Mutating a minibinder against an archaeal 3,4-dihydroxy-2-butanone 4-phosphate synthase

The target is an archaeal 3,4-dihydroxy-2-butanone 4-phosphate synthase, an enzyme of riboflavin biosynthesis.

Target sequence: MEDEVQAAVDAFKNGKPVCLFDSEKREGETDLLFPGQCAEPKTMRQLRLDCGGLLFLAIGHDVGERFSLPFLQDLHTHPALVNQHNVLNHLVTNDLRYDARSAFTLSLNHRKTYTGITDHDRALTTRRFAELTEELIQAEVSGEAAQVALGKEFRTPGHIPVCRETEGGLSRRQGHTELAVGLARLAGMTPVVIGAEMLQPDGDNALSVSDARAWAKERNIPFLEGAQLIDALGI

Starting binder, 79 residues: NDLVEPEEMFAEILVMEYKNKKKKKEYRKRAIELMKEFKKELKENEKSGGGEDSEEEAKKLRRELISLFRDLKRAIRSQ

Predicted complex (target, then binder):
């Protein structure tokens, strides 16, 4: 395994962040990523202060199947909903630059959050989702029972957007969700990852790859490109 | 039905309030172990055969797990 990839895996296993740049040929954006099971209020604070992008919880395709979490696009195109809310016909996502479909599924709050938006509340939602996922995997609980377990602790909509890995993962799509989940899998961690896109602190755009690399180097945070991760997974 | 009931009790144990935080991890681990053993025994019962005897053994396994989960919930509440 490449030294940079091994360093990222080691950091991630210990609950430390990793910077991951997708590709010059895709969005050209860098995410700061943490394992969901290690999320703390300071995790959310760093994502809020140092990134500024959309906070997202990337989950494995199999995690989405376990909980029956639909892709929002599939839900929004369901005839029963469209018949009640014709605006859904007009808002169809059909013009994405790099992907056939959106990765978003249902957003979540843990039921014990107060407002849901604070660093404390978002850390609670993130960490408990990751822990519940691992507990259910270990207990071999899936289907309706897993859905009930999710509903006992969580509600929708919430303050954490959730993105679901496409079926087939990185073999089918090399987006931010698939890369984040791929990192968790390479590290032997639950495929539940919290992150945010890195934006310019003094501008209006995404942080450049060169500035993101400099930021990470200054803080001894591993920096990976999507291609490095894909190669390490043998894809 | 009967297969859903043990898994529902498992989910309840995961979300229960724990006064003694040191025992929280222990109780969750025990619940996971009980579910894993139940699933293993159920699979082996299905492979051994079918019909009335196998169906009755599955019901027995469910009742035993439910009893163990009730004991575990009682222990959690008493802490």
């Amino acid at each position: 395994m490449e030294d940079e990839v091994q360093a990222a895996v080691d950091a991630f296993k210990n609950g430390k962040p990793v910077c991951l740049f997708d590709s010059e040929k895709r969005e050209g954006e860098t995410d700061l990523l943490f394992p969901g099971q290690c999320a703390e209020p300071k995790t959310m604070r760093q994502l809020r202060l140092d990134c500024g992008g959309l906070l997202f919880l990337a989950i494995g395709h199999d995690v989405g199947e376990r909980f029956s979490l639909p892709f929002l696009q599939d839900l929004h195109t369901h005839p029963a909903l469209v018949n009640q809310h014709n605006v859904l016909n007009h808002l169809v996502t059909n013009d994405l630059r790099y992907d056939a479909r959106s990765a978003f599924t249902l957003s979540l709050n843990h039921r014990k959050t107060y407002t849901g938006i604070t660093d404390h509340d978002r850390a609670l939602t993130t960490r408990r989702f990751a822990e519940l996922t691992e507990e259910l995997i270990q207990a071999e609980v899936s289907g309706e029972a897993a859905q009930v377990a999710l509903g006992k602790e969580f509600r929708t909509p919430g303050h954490i957007p959730v993105c679901r890995e496409t079926e087939g993962g990185l073999s089918r799509r090399q987006g931010h969700t698939e890369l984040a989940v791929g990192l968790a899998r390479l590290a032997g961690m639950t495929p539940v990852v919290i992150g945010a896109e890195m934006l310019q602190p003094d501008g209006d755009n995404a942080l450049s790859v060169s500035d993101a690399r400099a930021w990470a180097k200054e803080r001894n945070i591993p920096f990976l490109e999507g291609a490095q991760l894909i190669d390490a997974l043998g894809i | 039905n009967d297969l859903v009931e043990p898994e529902e009790m498992f989910a309840e144990i995961l979300v229960m309030e724990y006064k003694n935080k040191k025992k929280k991890k222990e109780y969750r681990k025990r619940a996971i172990e009980l579910m894993k053993e139940f699933k293993k025994e159920l699979k082996e019962n299905e492979k051994s055969g079918g019909g009335e005897d196998s169906e009755e053994e599955a019901k027995k396994l469910r009742r035993e797990l439910i009893s163990l989960f009730r004991d575990l919930k009682r222990a959690i509440r008493s802490q």

The site is mostly helical. On the target, L132, L136, A139, A145, V148 and A149 offer nonpolar surface among the polar R128, E131, E135, Q138, K152 and E153, while loops supply K112, E140 and V141. The binder faces it with its first two helices and the loop between them.

All structures and changes in binding here are predicted, and none is measured. Each step mutates the binder's parent sequence, the best so far, and is compared with it.

Step 1 is I32M+K43E, which is predicted to hurt binding. In the parent's second helix, I32 rests against target E135 and Q138, and K43 forms a salt bridge with E140. Glutamate would put like charges together, a plausible cause, though the more flexible methionine may contribute. The variant has no reliable placement on the target, so its contacts are unknown.

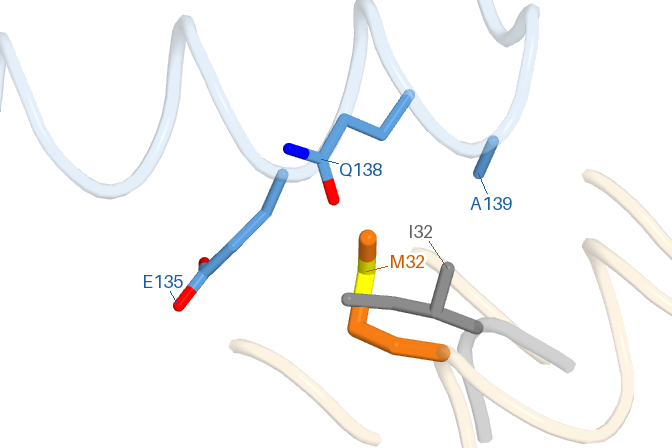
I32M near target E135, Q138 and A139, with the old side chain gray, the new one orange and target residues blue. The close-ups each come from a single predicted structure, whose polar contacts are dashed; a bond that most other predictions lack is treated as absent in the text.

In step 2, the computed affinity of F10L+E17Q comes out behind the parent's. F10, on the first helix, covers target L136, A139 and V141, while E17, in the loop, pairs with K112. Leucine offers less nonpolar surface and glutamine has no charge. Either could explain why the binder finds no settled position.

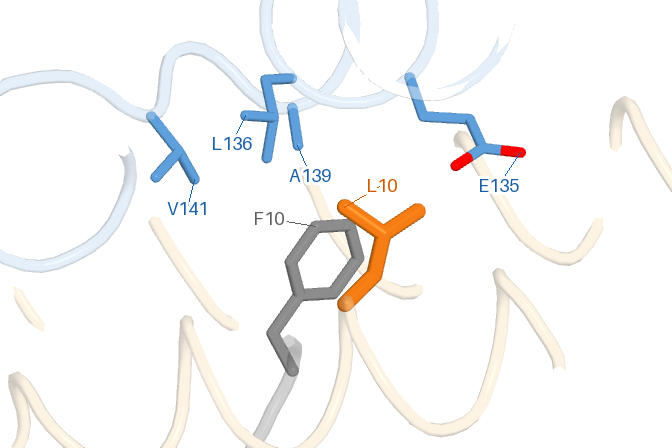
F10L with target E135, L136, A139 and V141.

Step 3, E12S+L14F, brings a predicted loss in affinity. On the parent's first helix, E12 only grazes target K152, and L14 lies against E135. A ring may crowd that spot, but the complex is too uncertain to separate this from the loss of the glutamate.

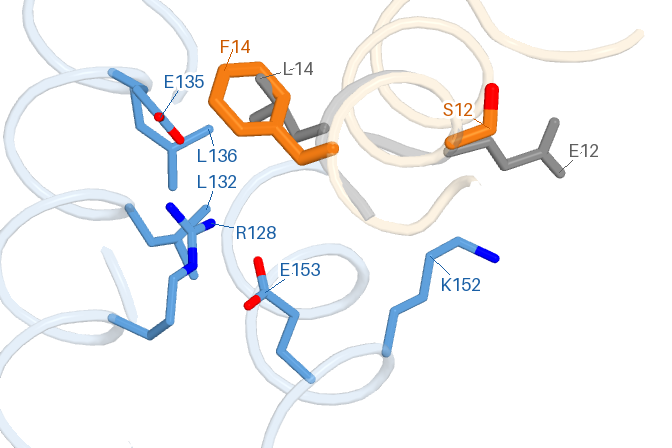
L14F and E12S laid onto the parent's pose, with target R128, L132, E135, L136, K152 and E153.

The step 4 variant, F10I+I32N+K39N, is expected to bind more weakly than the parent. It removes the ring over target L136, makes the side chain against E135 and Q138 polar, and shortens the second-helix lysine lying along E140. No dependable structure emerges, and no single mutation can be blamed.

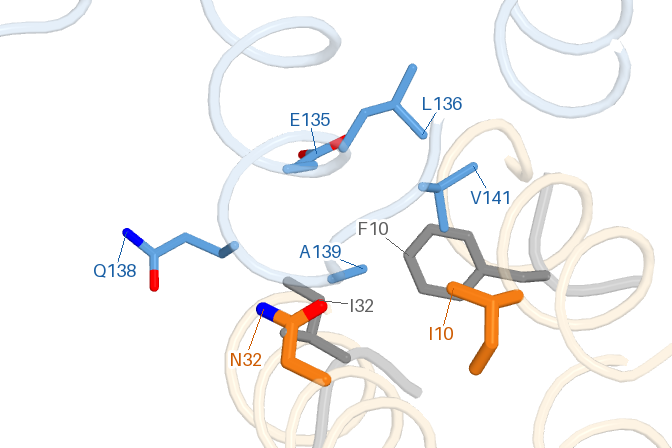
I32N and F10I with target E135, L136, Q138, A139 and V141.

Step 5 tries E8I+F10I+M35L, and modelled binding suffers. E8, on the first helix, has no steady contact to lose, whereas F10 and the second helix's M35 both touch target A139. Shorter, branched replacements may cover it less well, though the docking is too doubtful to tell.

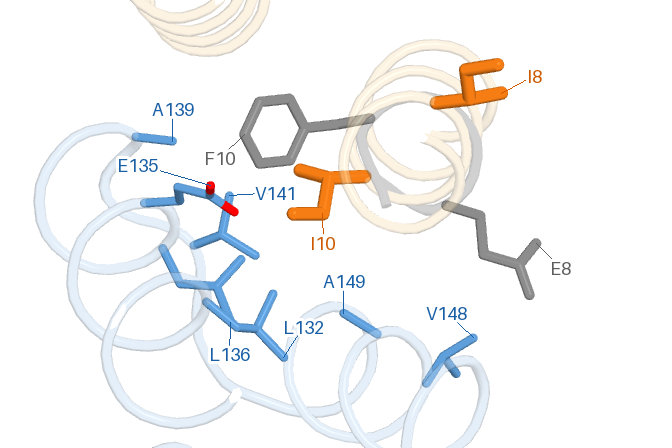
F10I and E8I with target L132, E135, L136, A139, V141, V148 and A149.

For E12D+K39H in step 6, predicted affinity falls behind the parent's. E12 keeps its charge and was hardly engaged, so suspicion falls on histidine, shorter than K39 and mostly neutral beside target E140. Without a trustworthy complex, this remains an inference.

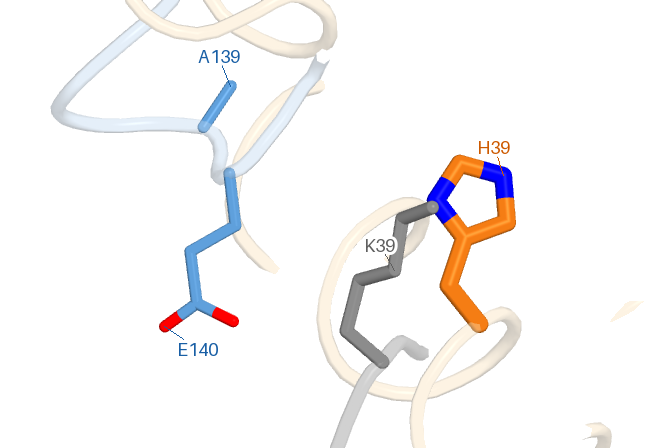
K39H laid onto the parent's pose, with target A139 and E140.

Step 7, E7D+K43R, gives a computed gain in affinity. On the first helix, D7 still touches target V141 but no longer reaches A145. R43 keeps the salt bridge with E140, and arginine's broad charged group may suit that carboxylate. Elsewhere, binder K39 gains a hydrogen bond to the A139 backbone, and A11 leaves A149. The credit cannot be divided, and both mutations enter the parent sequence.

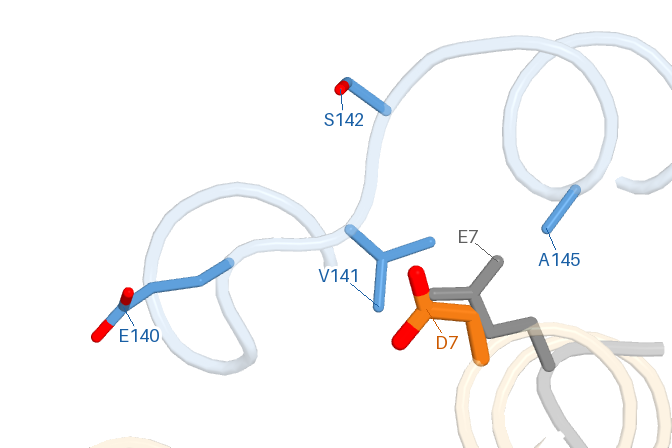
E7D with target E140, V141, S142 and A145.

In step 8, A11L+R43V is expected to bind far more weakly than the new parent. A11, on the first helix, sits against target A145, where leucine may not fit, and valine cannot make the salt bridge with E140. The model cannot place this variant with confidence.

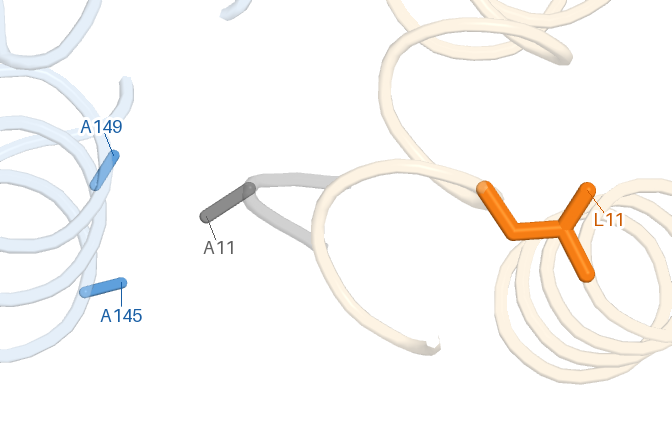
A11L laid onto the parent's pose, with target A145 and A149.

Step 9 is E8N+A11V+K39P, predicted to hurt binding badly. E8 only brushes target A145, but valine adds bulk where A11 meets it. Proline cannot reproduce K39's hydrogen bonds to the A139 and E140 backbone, and it tends to distort helices. No clear binding mode remains.

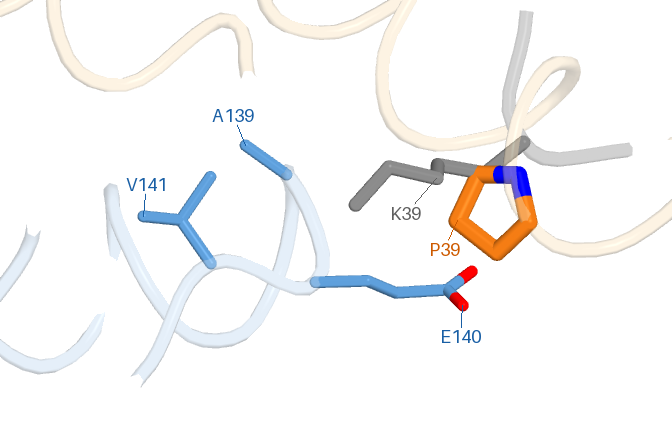
K39P laid onto the parent's pose, with target A139, E140 and V141.

In step 10, the modelled affinity of V15F+K39N comes out far behind. V15, on the first helix, nestles against target A149, K152 and E153, perhaps too closely for a ring. Asparagine probably falls short of the backbone that K39 reaches. The variant's own contacts are unresolved.

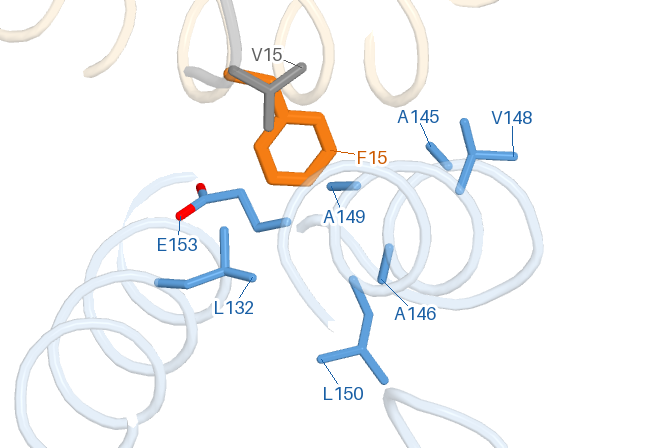
V15F laid onto the parent's pose, with target L132, A145, V148, A149 and E153 among the residues drawn.

Step 11, E8G+K39N, shows a large predicted loss in affinity, with no credible docking. Since E8 contributes so little contact, the missing lysine at target E140 is the likelier cause, although glycine could also loosen the first helix.

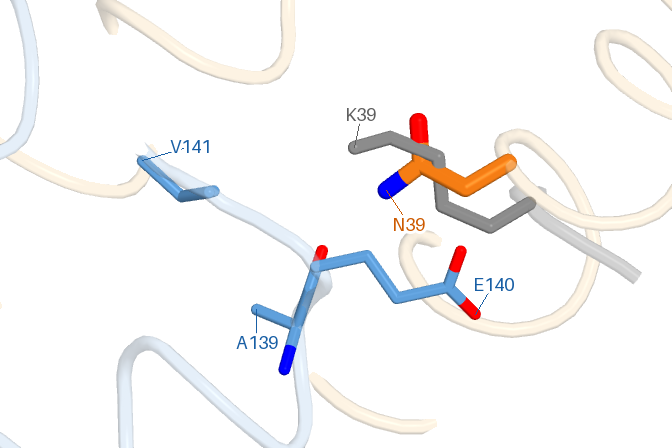
K39N laid onto the parent's pose, with target A139, E140 and V141.

The step 12 variant, R28F+R43E, is expected to bind much more weakly than the parent. Phenylalanine removes the like-charge pairing of R28, on the second helix, with target R128, but puts a nonpolar ring in charged surroundings. Glutamate at 43 would repel E140. The placement is uncertain, and any benefit at 28 could be masked.

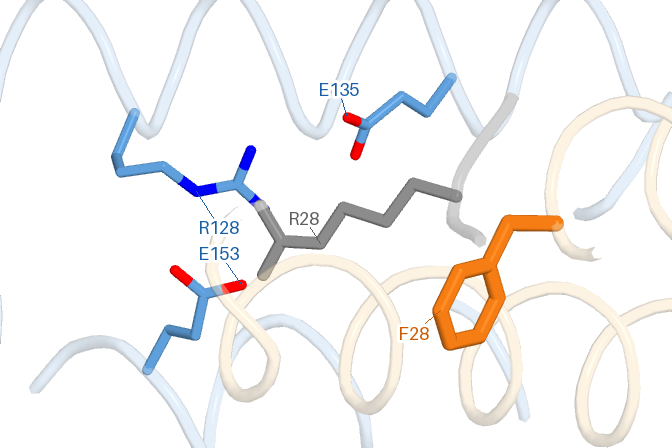
R28F laid onto the parent's pose, with target R128, E135 and E153.

Step 13 takes K39L alone, and predicted binding drops sharply, leaving no reliable complex. This isolates the lysine. Leucine suits a helix and can pack, but it has neither a positive charge to offer target E140 nor a side-chain donor for the A139 and E140 backbone. Lysine's reach and charged tip together probably matter, which fits the asparagine, histidine and proline variants too.

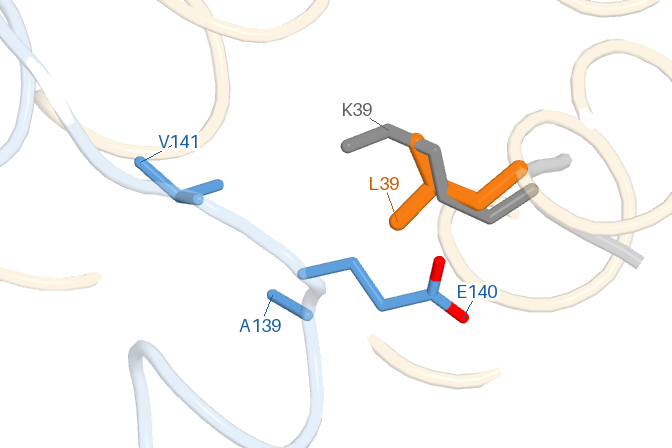
K39L laid onto the parent's pose, with target A139, E140 and V141.

In step 14, the computed affinity of L14Y comes out behind the parent's. Where L14 touches target E135 and L136, tyrosine hydrogen-bonds to R128 and E135 and packs against L132 and E135. However, binder D7 loses V141, and K39 loses its bond to the A139 backbone. The ring may shift the binder, so that new local contacts cost others farther away.

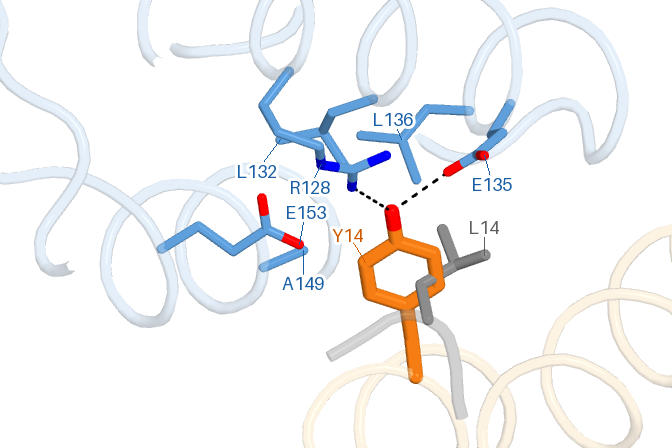
L14Y with target R128, L132, E135, L136, A149 and E153.

Step 15, E8M+V15T+I32V, brings a large predicted gain in affinity. M8 lies on target A145 and V148, a nonpolar surface that glutamate scarcely used. T15, similar in shape to valine, keeps A149, K152 and E153. The smaller V32 keeps E135 but releases Q138, which now accepts a hydrogen bond from binder K36. The methionine is an appealing explanation, but it is not tested alone. All three mutations are carried forward.

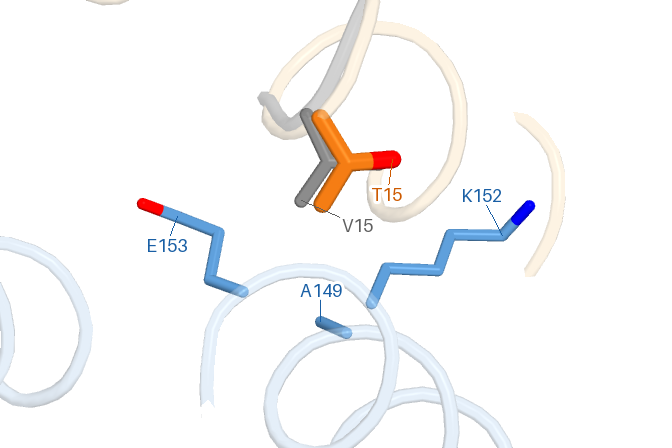
V15T with target A149, K152 and E153.

In step 16, L14V is expected to bind more strongly than the parent. Leucine's packing on target E135 gives way to a backbone hydrogen bond with R128, and binder E17 now packs against K112. A smaller side chain may let this end of the helix settle closer, consistent with the poorer tyrosine and phenylalanine variants. V14 joins the parent sequence.

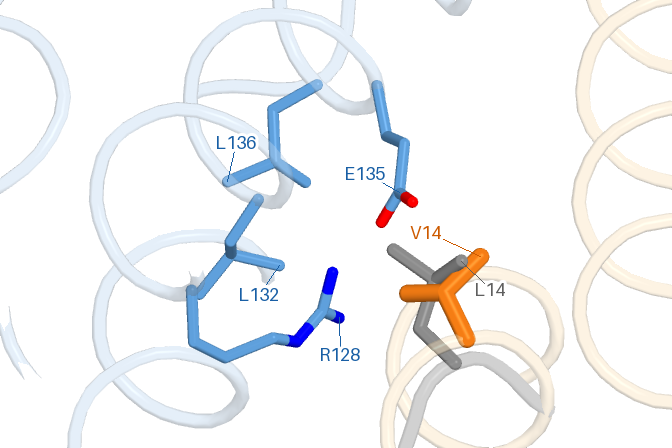
L14V with target R128, L132, E135 and L136.

Step 17 is L3T+K47A, which helps modelled binding. Neither position, 3 on the first helix or 47 on the second, touches the target steadily before or after. Binder R28 gains a salt bridge with target E131, but the contacts do not explain how these mutations produce it. Both are kept.

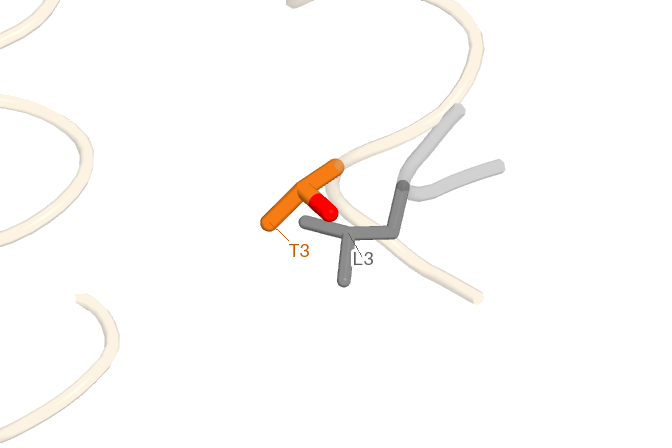
L3T, with no target residue close enough to be drawn.

The best design carries L3T+E7D+E8M+L14V+V15T+I32V+K43R+K47A. Its interface is confidently modelled, and its predicted binding is far better than the starting binder's.

Final binder: NDTVEPDMMFAEIVTMEYKNKKKKKEYRKRAVELMKEFKKELRENEASGGGEDSEEEAKKLRRELISLFRDLKRAIRSQ

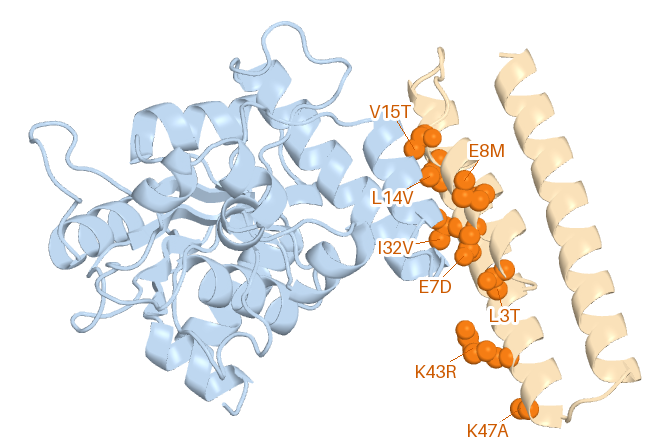
The final complex, with the target pale blue, the binder pale orange and the side chains that differ from the start as orange spheres.

The predictions favor a binder that meets the target's E140 loop with long, positive side chains: lysine at 39, bonded to the A139 and E140 backbone, and arginine at 43 for the salt bridge. Nonpolar surface is best covered by F10 over target L136, A139 and V141, M35 on A139, and M8 on A145 and V148, with D7 alongside V141. Small side chains suit binder positions 11, 14, 15 and 32. Around the edge, binder E17 pairs with target K112, R28 with E131, and K36 with Q138.

The predictions argue against replacing K39 or putting tyrosine at 14, and they support valine there, all from single mutations. With less certainty, because the mutations come in groups, they also argue against shrinking F10, enlarging A11, placing a ring at 15, or making 43 acidic or nonpolar.